Interviewer: How does a nanobody grip a surface where aromatic rings, which favor burial, sit among charged groups, which favor water? Our target is a putative acetyltransferase from Bacillota.

Target sequence: MINLKEGNNKFYLGDNENDIKAEVTYINSSNNTLILNHTFVSKELRGQKIGAQLVKRVVDYARENNKKIIPQCWFADDEFKAHKEYEDVLAK

Starting nanobody: QLQLVESGGGLVQAGGSLRLSCTASGSAYVMGWFRQGPGKEREFVAVIVVSRGRTNYVDSVKGRFTISRDNAKNTLYLQMNSLKSEDTAVYYCAASEEGQEDFDYWGKGTRVTVSS

Folding the sequences together gives this model.
Amino acid sequence: MINLKEGNNKFYLGDNENDIKAEVTYINSSNNTLILNHTFVSKELRGQKIGAQLVKRVVDYARENNKKIIPQCWFADDEFKAHKEYEDVLAK
Amino acid sequence: QLQLVESGGGLVQAGGSLRLSCTASGSAYVMGWFRQGPGKEREFVAVIVVSRGRTNYVDSVKGRFTISRDNAKNTLYLQMNSLKSEDTAVYYCAASEEGQEDFDYWGKGTRVTVSS
């Protein structure tokens, strides 16, 4: 598992929020719902399945904080459809 | 690498239909369509995950546009029905060899003009 840093409504790889190499962002929709709205992986990090790990990190965060996720971006949506074990945090 | 060639753009009346094609020179994990209208930033239109056949669309085209793929021909399609003037744009085919939101390979685009 890669060591993702926590930022303002995001998890990321990079030296700081001004030098982001990969990130996943979300929007708080309600007290218990997150809208996962964006993923980004720089070209230098391709081939390492970083995008999938970013989505998993938001899933773990949601589990830890009793949240549900709306996977709004197409990549997150596809990851949720491919991972049955994420259904515990999938919002309807 | 991966080369993408779009075709099928043209002038069409509002309410009409148009089918775009994109031929790829090789395999991709994901393929999609983006568009850039006059004075606007390029926006996501539709995507298909090639191995899974799973699709996603921007809300403004849901029910009107259908993305599909012919695996034997390495060809991506966008069927556009019930066209509106706001669909006027240059449409770009895009592809990536790995799963992530961003795309690495882009075609030159094909222009679609919807007249009122």

Designer: Every structure and outcome here reflects a prediction of the interface rather than a laboratory measurement. Residues are numbered sequentially along each chain, without an antibody numbering scheme.

Interviewer: What does the binder change D104N do?

Designer: D104 has no assignable partners, since the starting design cannot be placed reliably on the target. The mutant underperforms in silico, so the start remains the current lead. Its placement is also uncertain, leaving no contacts to explain the result.

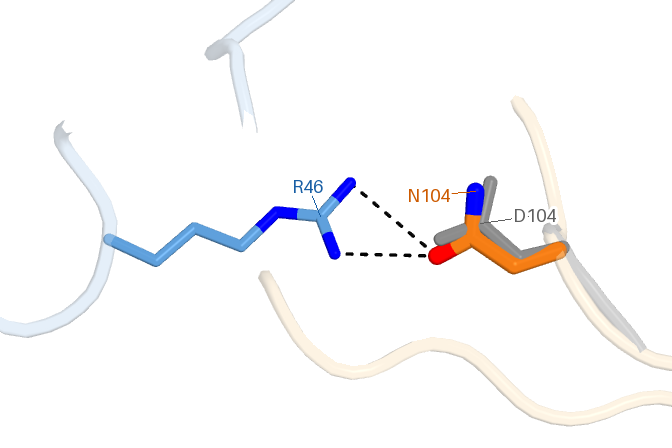
D104N near target R46, with the old binder overlaid on the new pose, the old side chain gray, the new one orange and target residues blue. Throughout, dashed lines are the polar contacts of just the one model drawn; a bond that most other predictions lack is treated as absent in the text.

Interviewer: And G99Y?

Designer: G99 likewise has no dependable contacts. The modelled interface improves greatly, and this becomes the current lead. The tyrosine rests against target F75 and E79 and hydrogen-bonds to D78 and E79. A ring tipped with a hydroxyl probably suits a helix that is both aromatic and acidic.

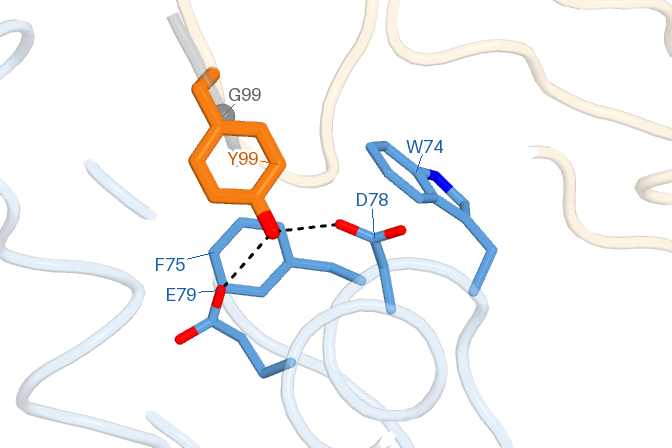
G99Y with target W74, F75, D78 and E79.

Interviewer: What about D102F?

Designer: D102 grazes target H38, T39, F40, V41 and R46. With phenylalanine, the modelled interaction gets much weaker. The ring does meet target F40, and binder Q100 gains a hydrogen bond to target R46, so the contacts offer no clear explanation. Losing negative charge near that arginine may matter.

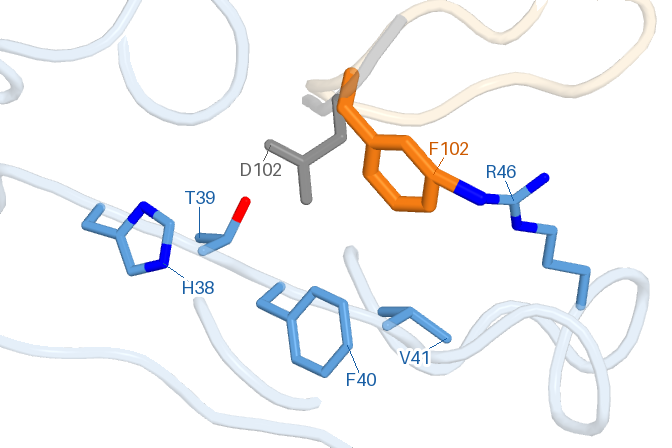
D102F with target H38, T39, F40, V41 and R46.

Interviewer: How does R54H fare?

Designer: R54 lies against target D78 and forms a salt bridge with it. The modelled interface deteriorates sharply. Histidine still touches D78 and hydrogen-bonds to it, but is shorter and mostly neutral, so the missing charge pair is a likely cost. Binder N56 also trades its hydrogen bonds to target D78 and K81 for one to D77.

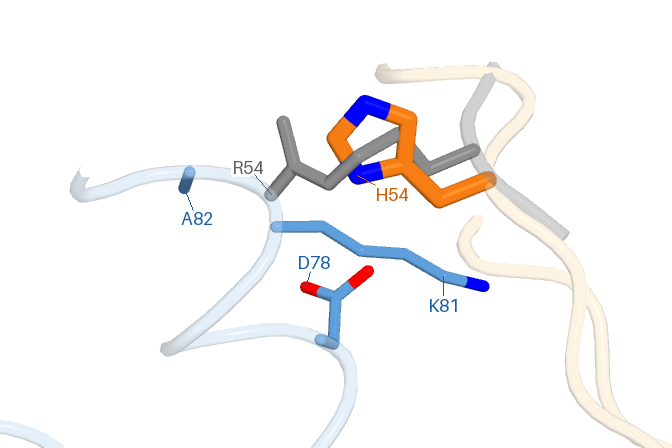
R54H with target D78, K81 and A82.

Interviewer: F103Y adds a hydroxyl. What follows?

Designer: F103 sits against target W74. The mutant underperforms badly in silico and can no longer be placed with confidence. Perhaps the extra polar atom finds neither room nor a partner there.

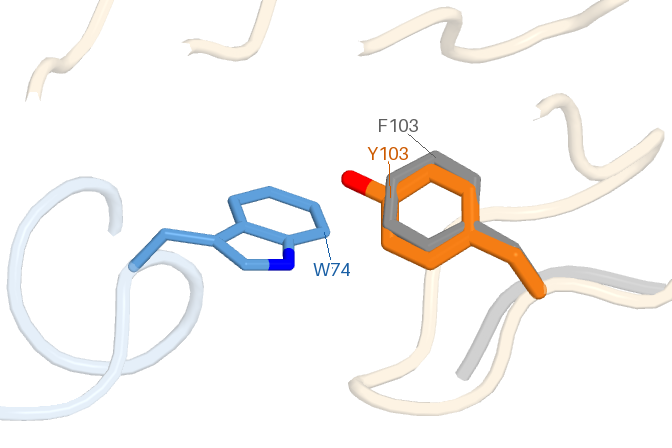
F103Y overlaid on the earlier design's pose, beside target W74.

Interviewer: What happens with Y99S?

Designer: Y99 contacts target F75 and E79 and hydrogen-bonds to D78 and E79. The change is expected to reduce affinity substantially. Serine only brushes F75, and binder T55 and N56 lose their hydrogen bonds to target K81. It seems too short to span the tyrosine's site.

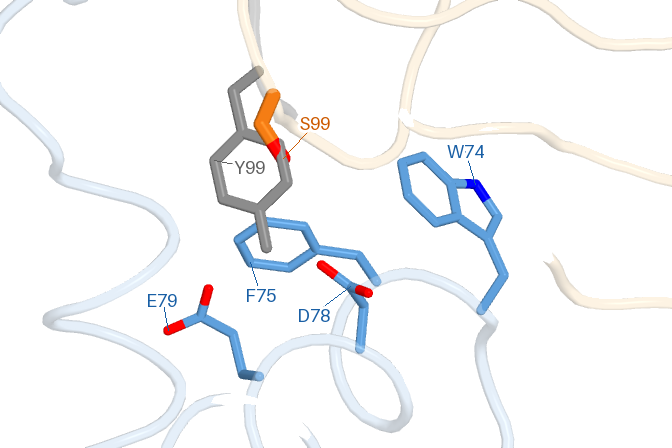
Y99S with target W74, F75, D78 and E79.

Interviewer: And Y99F?

Designer: This removes the hydroxyl from the same tyrosine, whose hydrogen-bond partners are target D78 and E79. The modelled interaction gets far weaker. Phenylalanine nestles against target W74, F75 and D78 without those bonds, and contacts from binder R54, T55 and N56 rearrange. That suggests the hydroxyl helps position the binder in a way a ring alone cannot.

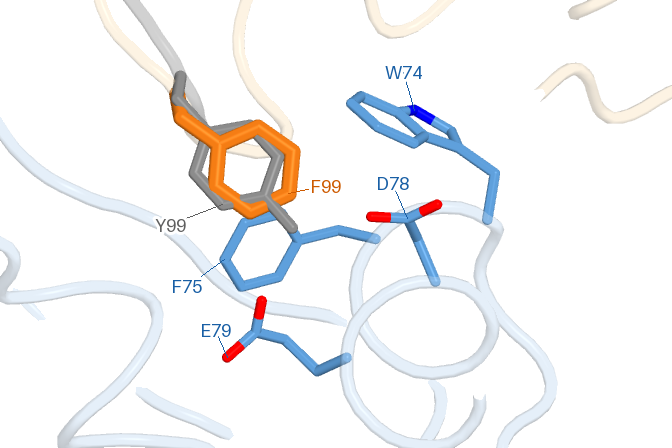
Y99F with target W74, F75, D78 and E79.

Interviewer: What does E98S do?

Designer: E98 leans on target R46. The mutant outperforms the current lead in silico and replaces it. Serine makes only faint contact with target R46 and G47, but binder Q100 now reaches target V41, while binder D102 meets target F40 and hydrogen-bonds to the V41 backbone. A smaller residue may let the loop settle closer.

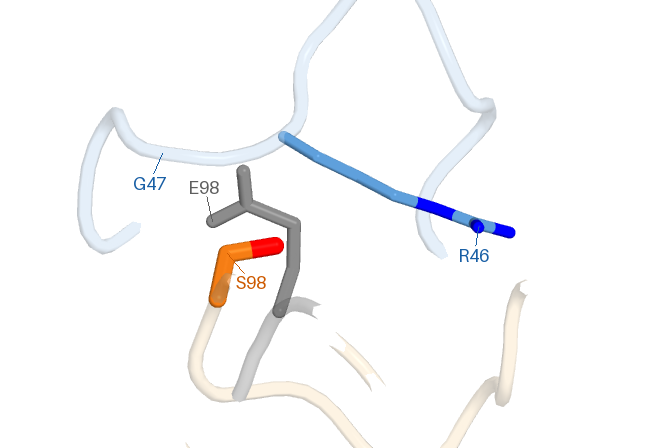
E98S with target R46 and G47.

Interviewer: How about Q100S?

Designer: Q100 lies across target V41 and R46. The modelled interface deteriorates severely. Serine merely skims target R46, W74 and F75, and binder N56 loses its hold on target D78. Glutamine's reach is probably part of its value.

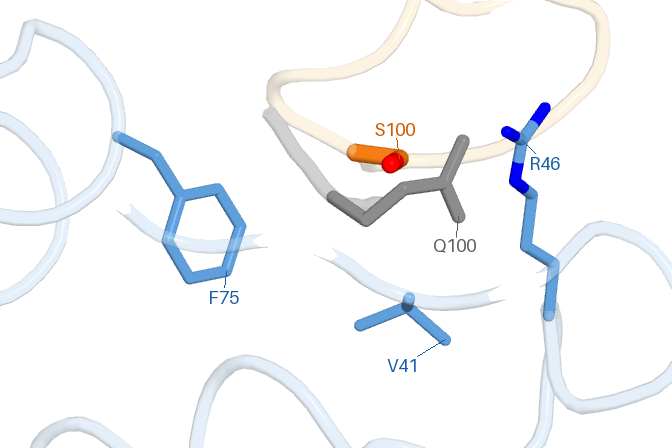
Q100S with target V41, R46 and F75.

Interviewer: And E101L?

Designer: E101 hydrogen-bonds to the backbone and side chain of target T39 while nestling against C73, W74 and F75. Leucine is expected to reduce affinity greatly, and no reliable arrangement emerges. Its side chain cannot accept hydrogen bonds, so an anchor is probably lost.

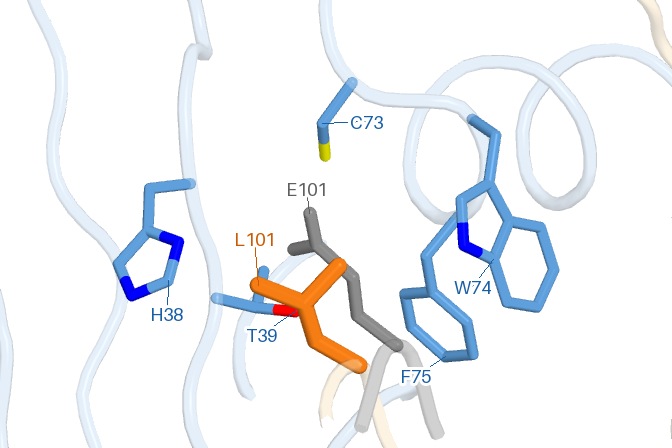
E101L overlaid on the earlier design's pose, with target H38, T39, C73, W74 and F75.

Interviewer: What comes of Q100L?

Designer: This replaces the glutamine touching target V41 and R46. The mutant underperforms by a wide margin in silico, and its placement is uncertain. A branched, nonpolar side chain may suit the arginine's surroundings poorly, though there are no trustworthy contacts to confirm that.

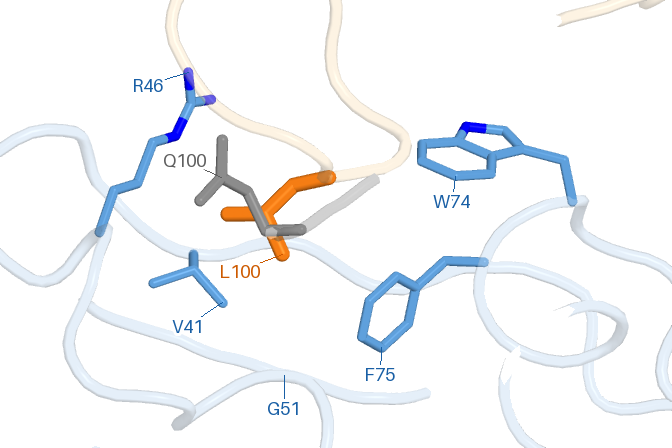
Q100L with target V41, R46, G51, W74 and F75.

Interviewer: What about F103L?

Designer: The F103 ring rests on target W74. The modelled interaction gets stronger, so leucine joins S98 and Y99 in the current lead. It scarcely reaches W74, and binder D102 loses its contact with target F40 and its bond to V41, so the contacts don't explain the gain. Less bulk might ease the fit around the tryptophan, consistent with tyrosine's poor showing here.

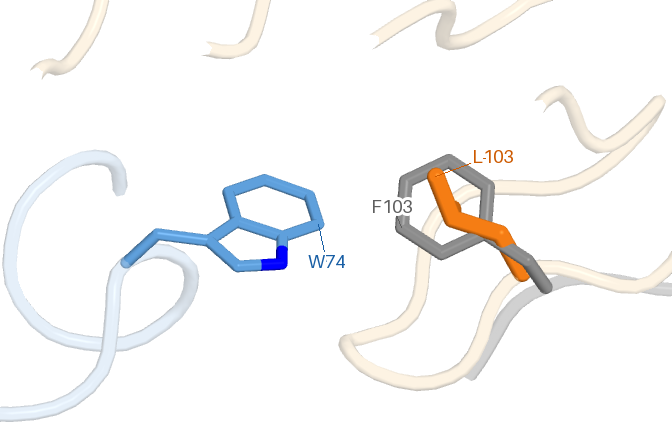
F103L beside target W74.

Interviewer: How does V49K compare?

Designer: V49 has only a glancing contact with target D78. The modelled interface deteriorates. Lysine also just grazes D78, forming no salt bridge. Binder V30 loses target W74, binder R54 loses packing against target D78, and binder K62 approaches the like-charged target K81. The added charge apparently disturbs the fit without finding a partner.

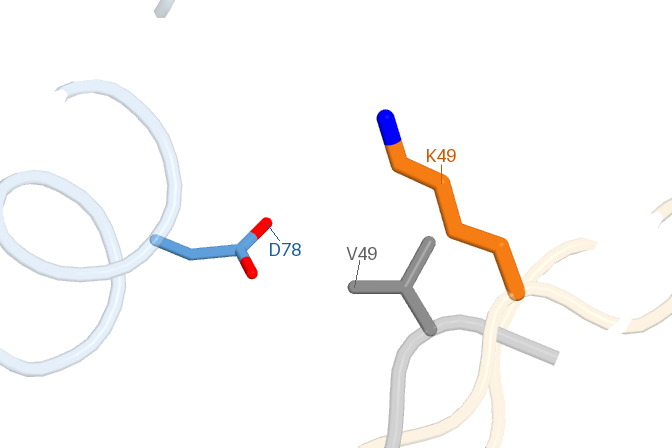
V49K beside target D78.

Interviewer: And E101R?

Designer: In the current lead, E101 retains its bonds to target T39 and its contacts with C73, W74 and F75, and also makes a backbone hydrogen bond to W74. The change is expected to reduce affinity sharply, and the binder's position becomes unreliable. Arginine is longer and donates hydrogen bonds, so like leucine it probably cannot replace an acceptor.

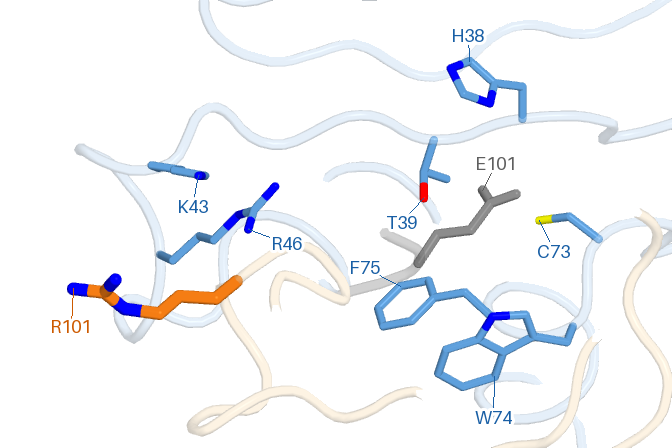
E101R overlaid on the earlier design's pose, with target H38, T39, K43, R46, C73, W74 and F75.

Interviewer: What does Y99W give?

Designer: Y99 still rests on target F75 and E79, bonding to D78 and E79. The modelled interaction gets much weaker. Tryptophan contacts target W74, F75 and D78 and hydrogen-bonds to E79, but the D78 bond is gone, and binder V30, T55 and N56 each lose an interaction. The larger ring probably shifts the binder on the helix.

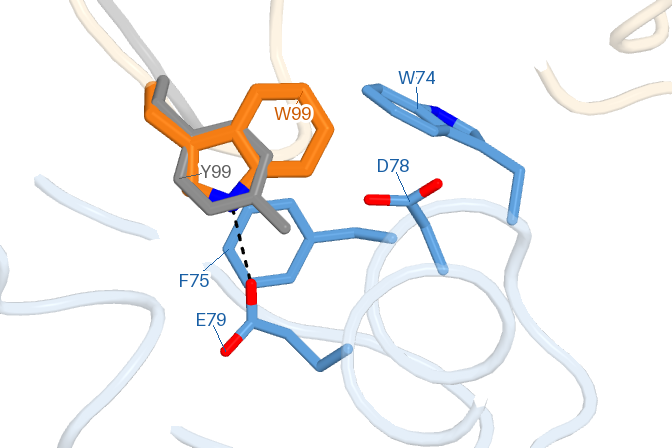
Y99W with target W74, F75, D78 and E79.

Interviewer: What about Q100S with L103 in place?

Designer: Q100 still spans target V41 and R46. In silico, this mutant underperforms heavily. Serine again makes only light contact with target R46, W74 and F75, suggesting it is too short in either background.

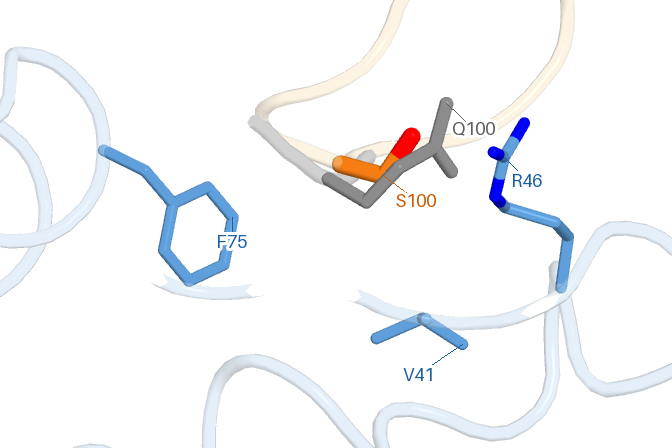
Q100S with target V41, R46 and F75.

Interviewer: And Q100Y?

Designer: An aromatic ring replaces the glutamine lying against target V41 and R46. The modelled interface deteriorates greatly. Yet tyrosine keeps both contacts, adds target G51 and hydrogen-bonds to the backbone of target G47. Those contacts don't account for the result, though accommodating the ring may strain the loop.

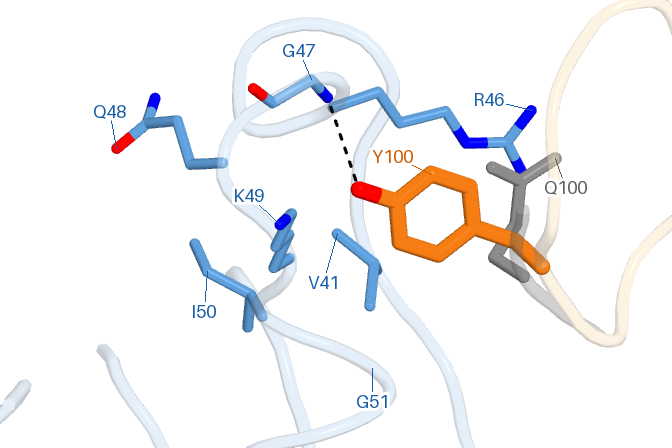
Q100Y with target V41 and R46 through G51.

Interviewer: Which design ranks best overall?

Designer: The one carrying E98S, G99Y and F103L. It far outperforms the start in silico, and its interface is confidently predicted.

Final sequence: QLQLVESGGGLVQAGGSLRLSCTASGSAYVMGWFRQGPGKEREFVAVIVVSRGRTNYVDSVKGRFTISRDNAKNTLYLQMNSLKSEDTAVYYCAASESYQEDLDYWGKGTRVTVSS

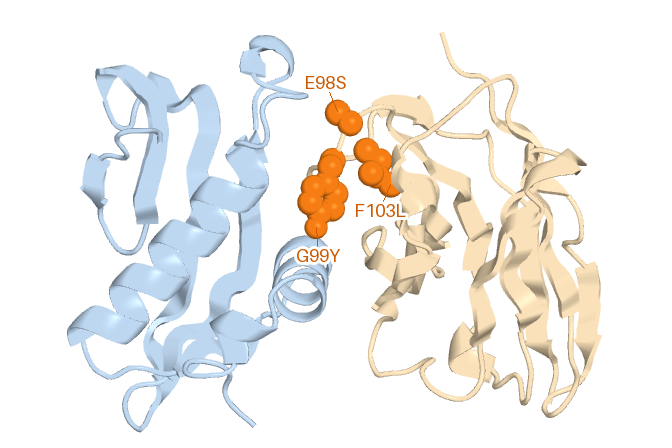
The final complex, with the target pale blue, the binder pale orange and side chains that differ from the start as orange spheres.

Interviewer: So what does this target want from a binder?

Designer: The predictions favor side chains that combine packing with well-placed polar groups. At binder position 99 that means tyrosine, touching target F75 and bonding to D78 and E79; glycine, serine, phenylalanine and tryptophan all fall well short. At 101 they favor glutamate, bonded to target T39, and at 100 glutamine, lying across target V41 and R46.

Around these, binder R54 pairs with target D78 and binder D104 with target R46. Binder T55 and N56 hydrogen-bond to target K81, while the nonpolar binder residues V30, F44 and V47 gather around target W74, though no mutant probes those five directly. Smaller residues are preferred at two binder positions: serine over glutamate at 98, and leucine over either ring at 103.

The predictions disfavor replacing the charged binder residues at 54, 101 and 102 with the alternatives tried, or adding lysine at 49. Neutralizing 104 is disfavored too, although that comparison lacks a reliable structure. Extra bulk at 99, 100 or 102 is best avoided, even where it adds contacts.